# Shaping a minibinder against a Streptomyces VWFA domain

The target was a VWFA domain-containing protein from Streptomyces, or possibly one domain of it. The binding site lay mostly on helices, with a few loop residues alongside.

Target sequence: MVAISLSKVQETAPALVNLYKSAGASLAGHGLTGVRAAVYLVVDYSGSMKPYYQDGSVQALADRVLGLSAHLDDDGSVPVVFFSTDVDAVTDIALADHRGRIERIAAGLGHMGKTSYHLAMDAVIDHYLDSGTAEPALVVFQTDGGPINKLAAERYLCKAAGLPLFWQFIGFGDPGSKQFDFLRKLDELAVPGKRIVDNAGFFHAGKDPRKVSDAELYDRLTGEFPKWLVAARAQRIVRDPAGR

The starting binder, 76 residues long: GRMRFDLRPYRDSSLWPQVQAVVAAFYRYEDGRGTLADIRDLFRAAAERIDDYAGYLLYLRFKRQVRQARRRRAAQ

Here is the predicted structure of the unmutated complex.
């Protein structure tokens, strides 16, 4: 598998070199060196997210996801789904054009709405299936609150457990907020009852996500994915590498 | 020429009414009497009715046929 090399990152996106190195160390620490995966970023575009777009928190997460993706996928791009009441955009971010990219995309979007998780999940699934890739996907799903339709979000997670996607949720905001009750209880969703594998993880990035160290963020982003890979391979949701 | 779908897997499925609605919307779209948004909305409504993987997989296979039919039309 060909990942994007350090020298390519130095040439293309020198400001992301430390993120690339930190991501690589975290992947190695979790036994993920050489693993191939598609990487998706889903970002909340609801009205309450406005301060996080303004203070660069969303851009900082996007940069960190690009640094991670450079190890897992060889095209230097990450598809990004912006969502609120509906899907506001599906577009790419790239190593070569990372600076200010989130601000430029957001400037072209309309009114910020609510938080329809299930529509964002549908958009990722559509994009993944359209791509034709045989690789699993790591979906970094950022939000600052719970879904407007909890039943729909739960049903999508459960029925999508047979697909080769792992949903890593990240909460921005007060960790104690009741807005995160749905996400805190994801581990309590029945397995094998409603899901064949545990296909989701969740952690808080706090009120100022930029203060989470790169090492801690990457450790949280890469910590549950290998456990899911083992379970998903056992259930034949994910193919063994090199046909084994 | 009009695109054809292999509907045999769906005729005895609980999804049959939703599959029929999408096919009808696809042909309305082809004839200039409907939109891609109409098709998208029907897929979303149908997906929300499905709560098991087997039904969802069957539905995704149909969704792939519709995407392929759209791609063949666009290539002409």
């Amino acid at each position: 598998m060909v990942a994007i090399s350090l020298s390519k990152v130095q040439e293309t996106a020198p400001a992301l070199v430390n993120l690339y190195k930190s991501a690589g160390a975290s992947l190695a620490g979790h036994g993920l060196t050489g693993v191939r995966a598609a990487v998706y970023l889903v970002v909340d575009y609801s009205g309450s997210m406005k301060p996080y777009y303004q203070d660069g928190s969303v851009q900082a997460l996007a940069d960190r996801v690009l640094g991670l993706s450079a190890h897992l996928d060889d095209d230097g791009s990450v598809p990004v789904v912006f969502f609120s009441t509906d899907v506001d955009a599906v577009t790419d971010i790239a190593l070569a054009d990372h600076r200010g990219r989130i601000e430029r995309i957001a400037a072209g979007l309309g009114h910020m709405g609510k938080t329809s998780y299930h529509l964002a999940m549908d958009a990722v699934i559509d994009h993944y299936l359209d791509s034709g890739t045989a690789e699993p996907a790591l979906v970094v799903f950022q939000t600052d609150g719970g879904p407007i339709n909890k039943l729909a979000a739960e049903r999508y997670l459960c029925k999508a457990a047979g697909l080769p996607l792992f949903w890593q949720f990240i909460g921005f905001g007060d960790p104690g907020s009741k807005q995160f009750d749905f996400l805190r209880k994801l581990d309590e969703l029945a397995v094998p009852g409603k899901r064949i594998v545990d296909n989701a993880g969740f952690f808080h990035a706090g009120k100022d996500p930029r203060k989470v160290s790169d090492a801690e963020l990457y450790d949280r982003l890469t910590g549950e994915f290998p456990k899911w890979l083992v379970a998903a391979r056992a259930q034949r949701i994910v193919r063994d590498p090199a046909g084994r | 020429g009009r695109m054809r779908f292999d509907l045999r897997p769906y005729r005895d499925s609980s999804l049959w009414p939703q599959v029929q609605a999408v096919v009808a919307a696809f042909y309305r779209y082809e004839d200039g009497r409907g939109t891609l948004a109409d098709i998208r909305d029907l897929f979303r409504a149908a997906a929300e009715r499905i709560d098991d993987y087997a039904g969802y997989l069957l539905y995704l296979r149909f969704k792939r046929q519709v995407r392929q039919a759209r791609r063949r039309r666009a290539a002409q």

On the target, one side of the site offered the acids D86, D122, D126 and D130, and another the basic R155 and K159. Among them lay nonpolar and aromatic residues, including L119, I125, L129, Y156, L163 and I196. The binder met this surface with its second helix, its third helix and the loop between them.

Every structure and outcome here came from a computer prediction, with no laboratory measurement behind it. Each design was built on, and compared with, the best one so far, called the working design. All swaps refer to binder residues.

## The second helix and the connecting loop

The first design carried D41R, and predicted binding was reduced. This position in the second helix had no lasting contact with the target as either aspartate or arginine. The swap reversed a charge, but the contacts did not explain the loss.

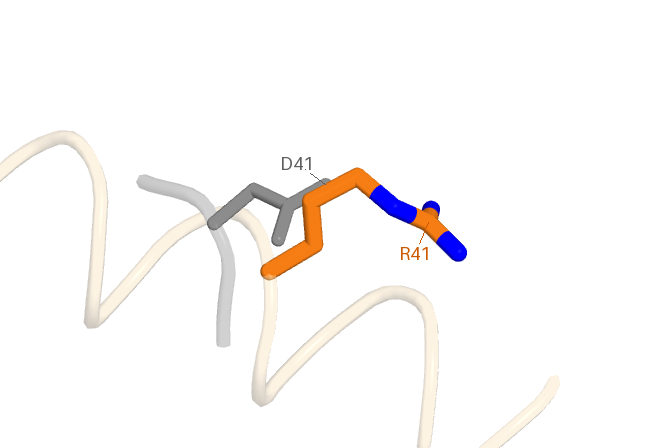
D41R, with no target residue near enough to draw; in the close-ups, old side chains are gray, new ones orange and target residues blue. Each close-up shows one of several predicted models, with close polar atoms joined by dashes; some don't hold up in repeat predictions, and the text doesn't count them.

Next came I50Y with D52E, both in the loop, and the modelled interface deteriorated sharply. The backbone of I50 had been hydrogen-bonded to the target's K159, which D52 only grazed. After the swaps, the binder could not be placed with confidence. Larger side chains may have disturbed the loop's shape, though neither could be blamed alone.

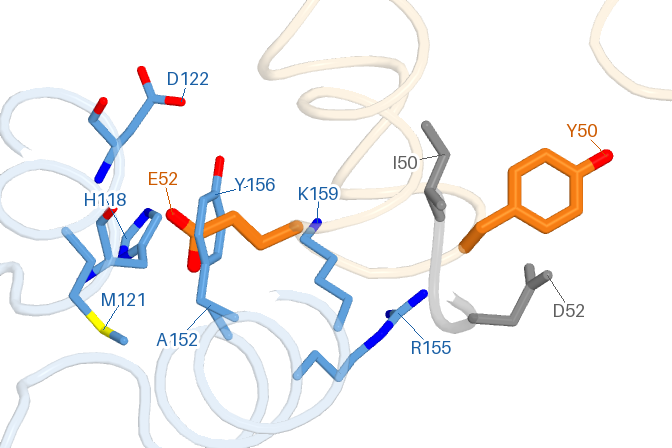
I50Y and D52E laid onto the earlier pose, with target residues including R155, Y156 and K159.

## The start of the third helix

With Y53R and Y56F together, predicted affinity rose substantially. Y53 had rested against the target's G162 and hydrogen-bonded to its backbone, whereas R53 lay against I196. Y56 had leaned on K159, and F56 kept that contact while also reaching I125 and Y156.

Phenylalanine is tyrosine without the hydroxyl, so it plausibly settled more easily among nonpolar neighbours. Elsewhere, the binder's A47 met the target's Y156, R64 formed a salt bridge with D130, and R67 came against D126. The credit belonged to the pair, and both swaps entered the working design.

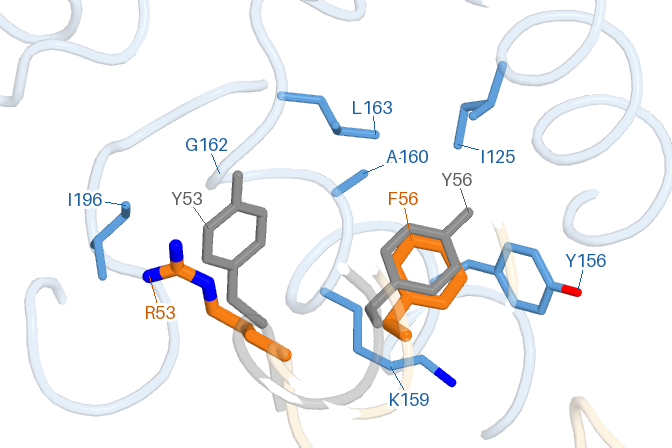
Y53R and Y56F among target residues I125, Y156, K159, A160, G162, L163 and I196.

## The arginines and lysine facing the target's acids

The design combining R40P and R64N underperformed badly in silico, leaving no dependable model of the complex. R40, in the second helix, had only brushed the target's D86. R64, in the third, had bonded to the backbone of L129 and paired with D130. Asparagine is shorter and uncharged, while proline tends to break helices, so either was a possible cause.

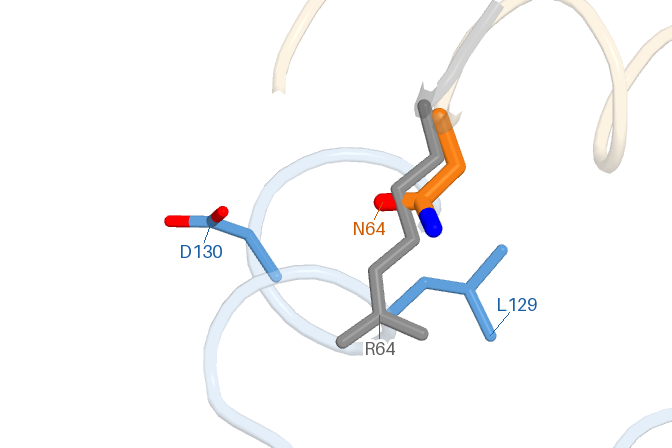
R64N beside target residues L129 and D130.

For K63R, in the third helix, predicted affinity was much lower. Like the lysine, the arginine formed salt bridges with the target's D122 and D126, and it also pressed against D126. The binder's I50 gained a contact with K159, but R64 lost its bridge to D130 and R67 no longer lay against D126. The bulkier group may have shifted its neighbours. Keeping the charge was evidently not enough.

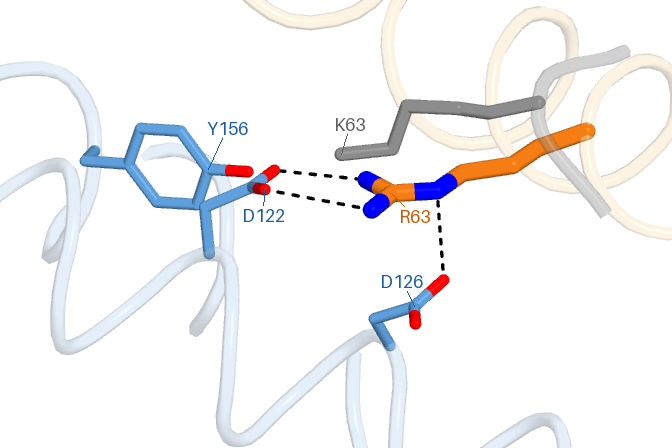
K63R with target residues D122, D126 and Y156.

R44N followed in the second helix, and predicted binding was greatly reduced. R44 had lain along the target's L119 while forming a salt bridge with D86. Asparagine still touched L119 but offered D86 only a neutral hydrogen bond.

The binder's R40 took up a bridge to D86, yet D41 also came close to that acid, setting negative against negative. I50 touched K159 but lost its backbone bond to R155, and R64 lost its bridge to D130. The shorter side chain seemed to rearrange the interface well beyond its own position.

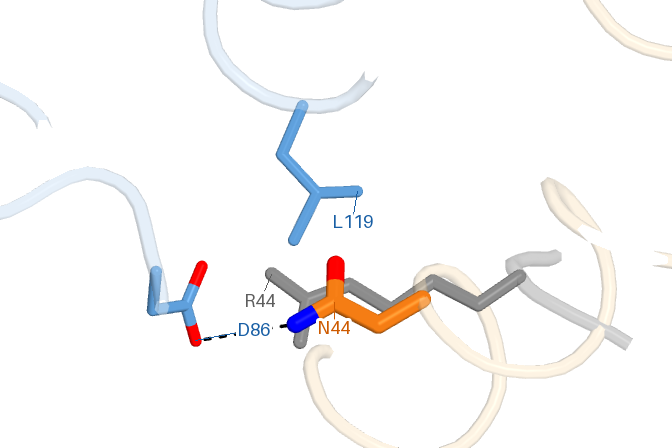
R44N next to target residues D86 and L119.

## The nonpolar centre and its flanks

When F56L was paired with L60W, predicted affinity fell steeply, and the binder had no reliable placement. These third-helix residues had shared the target's I125, with F56 also covering Y156 and K159, and L60 covering L129 and L163. Shrinking one and enlarging the other probably spoiled a close fit, although their separate effects remained unknown.

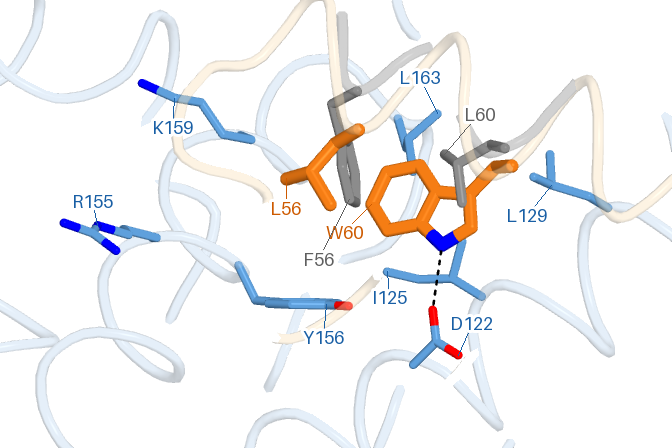
F56L and L60W facing target residues including I125, L129, Y156, K159 and L163.

R40P was then tried alone, and the modelled interface deteriorated severely, again with no trustworthy pose. Since R40 had scarcely reached the target's D86, the likelier cause was the backbone: proline lacks the amide hydrogen that a helix needs. This swap could account for the earlier result with R64N, leaving the effect of that asparagine unresolved.

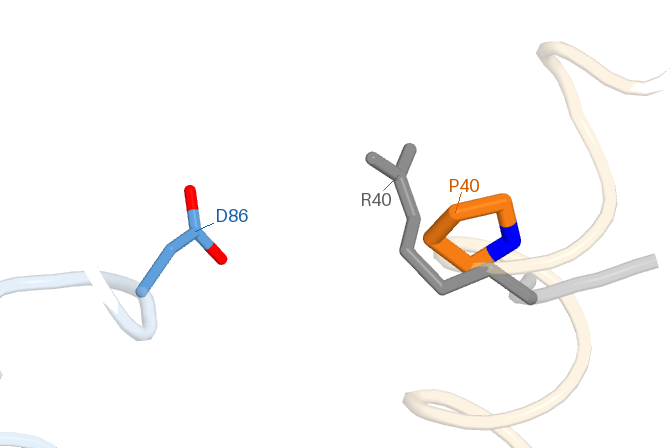
R40P near target residue D86.

With R44H and Y59E, predicted binding was heavily reduced, and the complex could not be modelled confidently. Histidine, short and mostly neutral, was a doubtful substitute for R44 at the target's D86 and L119. Y59, in the third helix, had lightly touched D122 and Y156, so a glutamate there risked repulsion from D122. Either swap might have contributed.

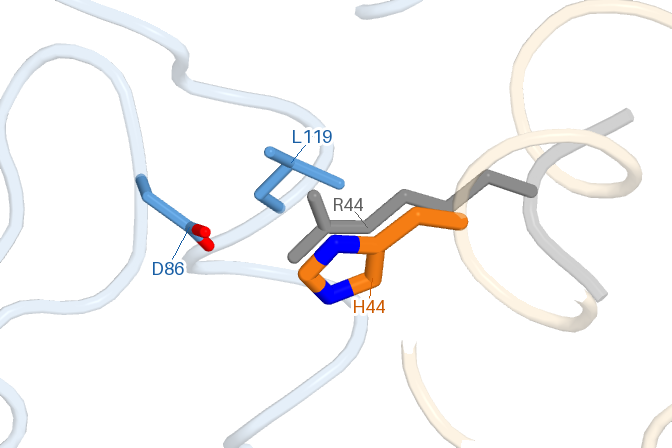
R44H with target residues D86 and L119.

The pairing of I50V and F56L underperformed by a wide margin in silico, with the binder's position left uncertain. I50 had made backbone hydrogen bonds to the target's R155 and K159, and F56 had covered I125, Y156 and K159. Valine can make the same backbone bonds in principle. Both designs containing F56L had now fared poorly, which suggested a need for the ring, but leucine was never tested alone.

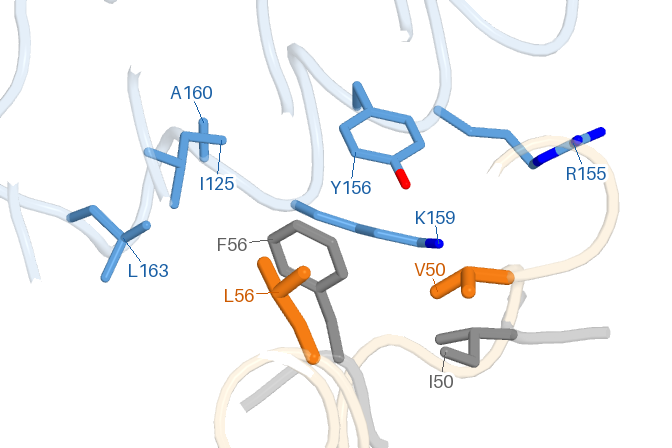
I50V and F56L with target residues including I125, R155, Y156 and K159.

## The end of the second helix and the loop

R44Y together with R49V gave a lower predicted affinity. Tyrosine stayed against the target's L119 but lost the salt bridge to D86. R49 had skimmed R155, and valine made no persistent contact. The lost bridge was a reasonable suspect, though valine also suits helices less well. The decline was milder than with R44N, so charge alone was unlikely to explain position 44.

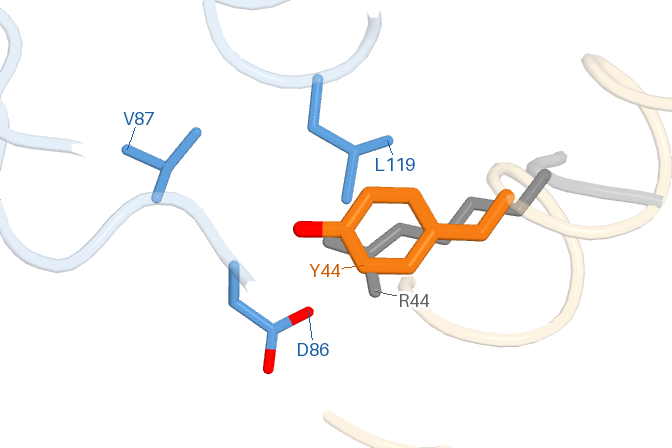
R44Y beside target residues D86, V87 and L119.

After D52A, in the loop, predicted affinity fell a long way. Only a faint contact with the target's K159 disappeared, while the binder's D51 gained a salt bridge to R155 and K63 came against D126. These contacts did not explain the result. An aspartate just before a helix often caps it, so D52 may have supported the binder's own shape.

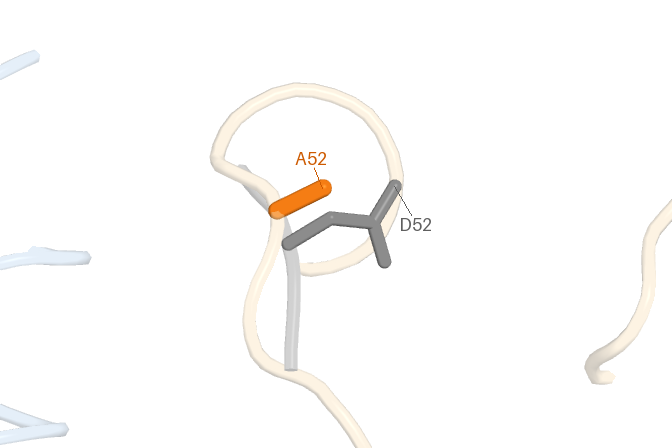
D52A, with no target residue near enough to draw.

The next design carried R44K, and predicted binding was reduced. Lysine kept the salt bridge to the target's D86 and lay against both D86 and L119. The binder's E48 gained a hydrogen bond to H118, while I50 touched K159 but lost its backbone bond to R155. No replacement had matched arginine, perhaps because it combines reach, charge and a broad hydrogen-bonding tip.

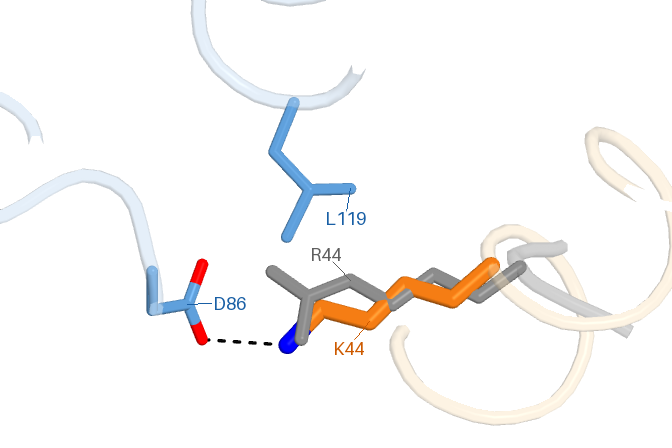
R44K with target residues D86 and L119.

## Along the third helix

With R53E, the modelled interface deteriorated. Glutamate kept the contact with the target's I196, added a hydrogen bond to its backbone and touched K159. The binder's F56 reached A160 and K63 came against D126, but A47 left Y156 and R64 lost its bridge to D130. The contacts gave no clear reason for the decline, and extra local contacts had not made a better design.

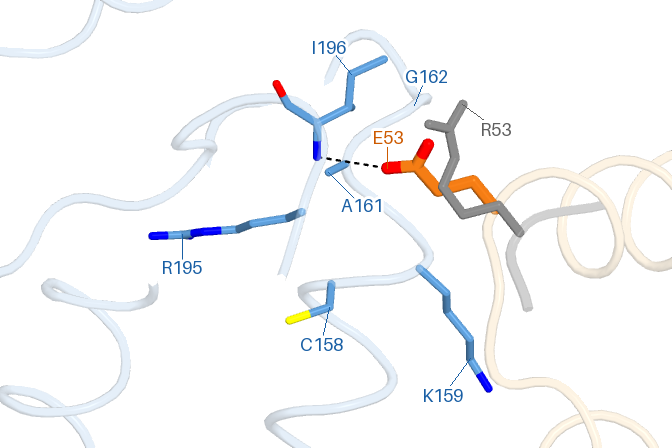
R53E among target residues including K159, G162, R195 and I196.

R70L, late in the third helix, outperformed the working design in silico. Neither arginine nor leucine held a contact with the target. Elsewhere, the binder's L57 came against L163, K63 against D126 and R71 against D130, while the A47 contact with Y156 and the R64 bridge to D130 were lost. That bridge therefore seemed dispensable.

The benefit was presumably indirect: leucine favors helices, and removing a charge may have eased repulsion in this arginine-rich stretch. R70L joined the working design.

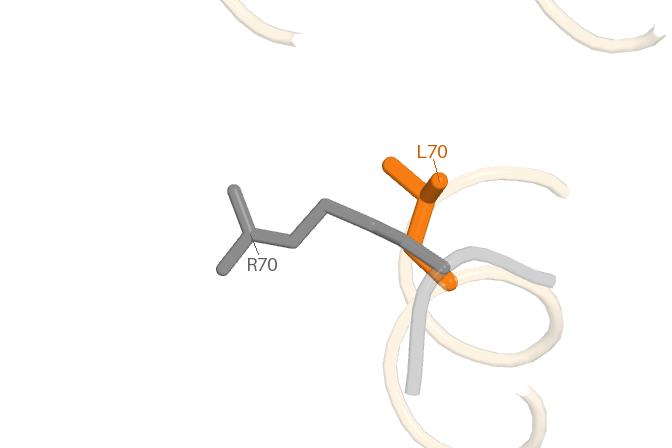
R70L, with no target residue near enough to draw.

For R44K combined with F56Q, predicted affinity was far lower, and no convincing pose emerged. R44 had held the target's D86 and L119, while F56 had covered I125, Y156, K159 and A160. R44K alone had cost less in the previous working design, which pointed toward the polar glutamine as a poor match for this largely nonpolar patch.

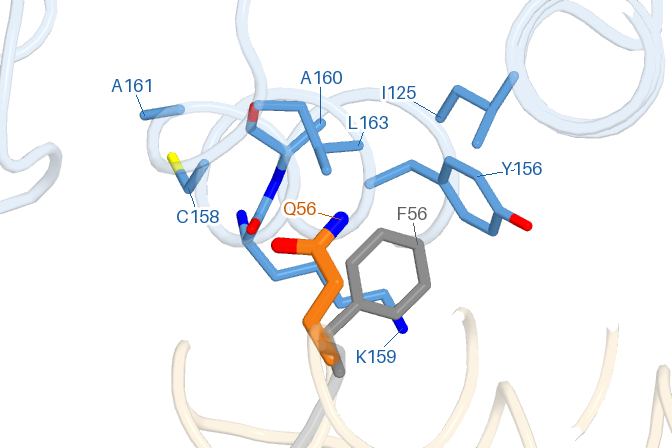
F56Q laid onto the earlier pose, with target residues including I125, Y156, K159, A160 and L163.

## The whole interface

The best design overall carried Y53R, Y56F and R70L. Its interface was modelled with confidence, and its predicted binding was greatly improved over the start.

Final sequence: GRMRFDLRPYRDSSLWPQVQAVVAAFYRYEDGRGTLADIRDLFRAAAERIDDRAGFLLYLRFKRQVRQALRRRAAQ

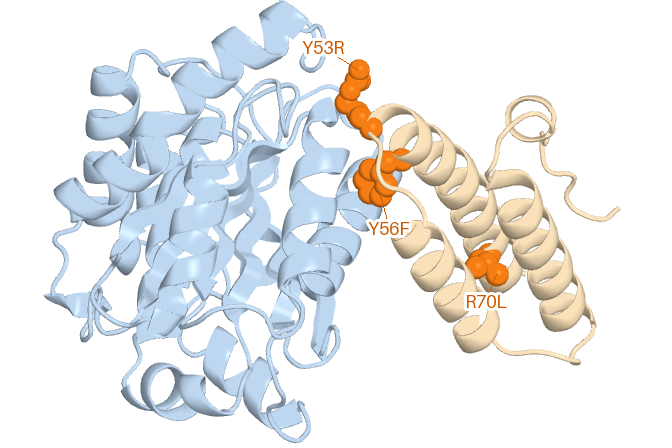
The final complex, with the target pale blue, the binder pale orange and the changed side chains as orange spheres.

The predictions favored a nonpolar centre, with the binder's F56 against the target's I125, Y156, K159 and A160, and L57 and L60 covering L163 and L129. Beside it, arginine was preferred to glutamate at binder position 53, near the target's G162 and I196.

Around that centre, they favored positive side chains facing the target's acids: arginine at 44 for D86, lysine at 63 for D122 and D126, and R67 and R71 toward D130. The target's R155 and K159 were held by backbone bonds from binder residues 47, 48 and 50, with D51 also pairing with R155. Away from the main contacts, aspartate was preferred at 41 and 52, and leucine at 70.

The predictions argued against proline at 40, against trading arginine and lysine at 44 or 63, and against reshaping the loop. Less certainly, since those swaps came in pairs, they also disfavored losing the ring at 56 or adding bulk at 60.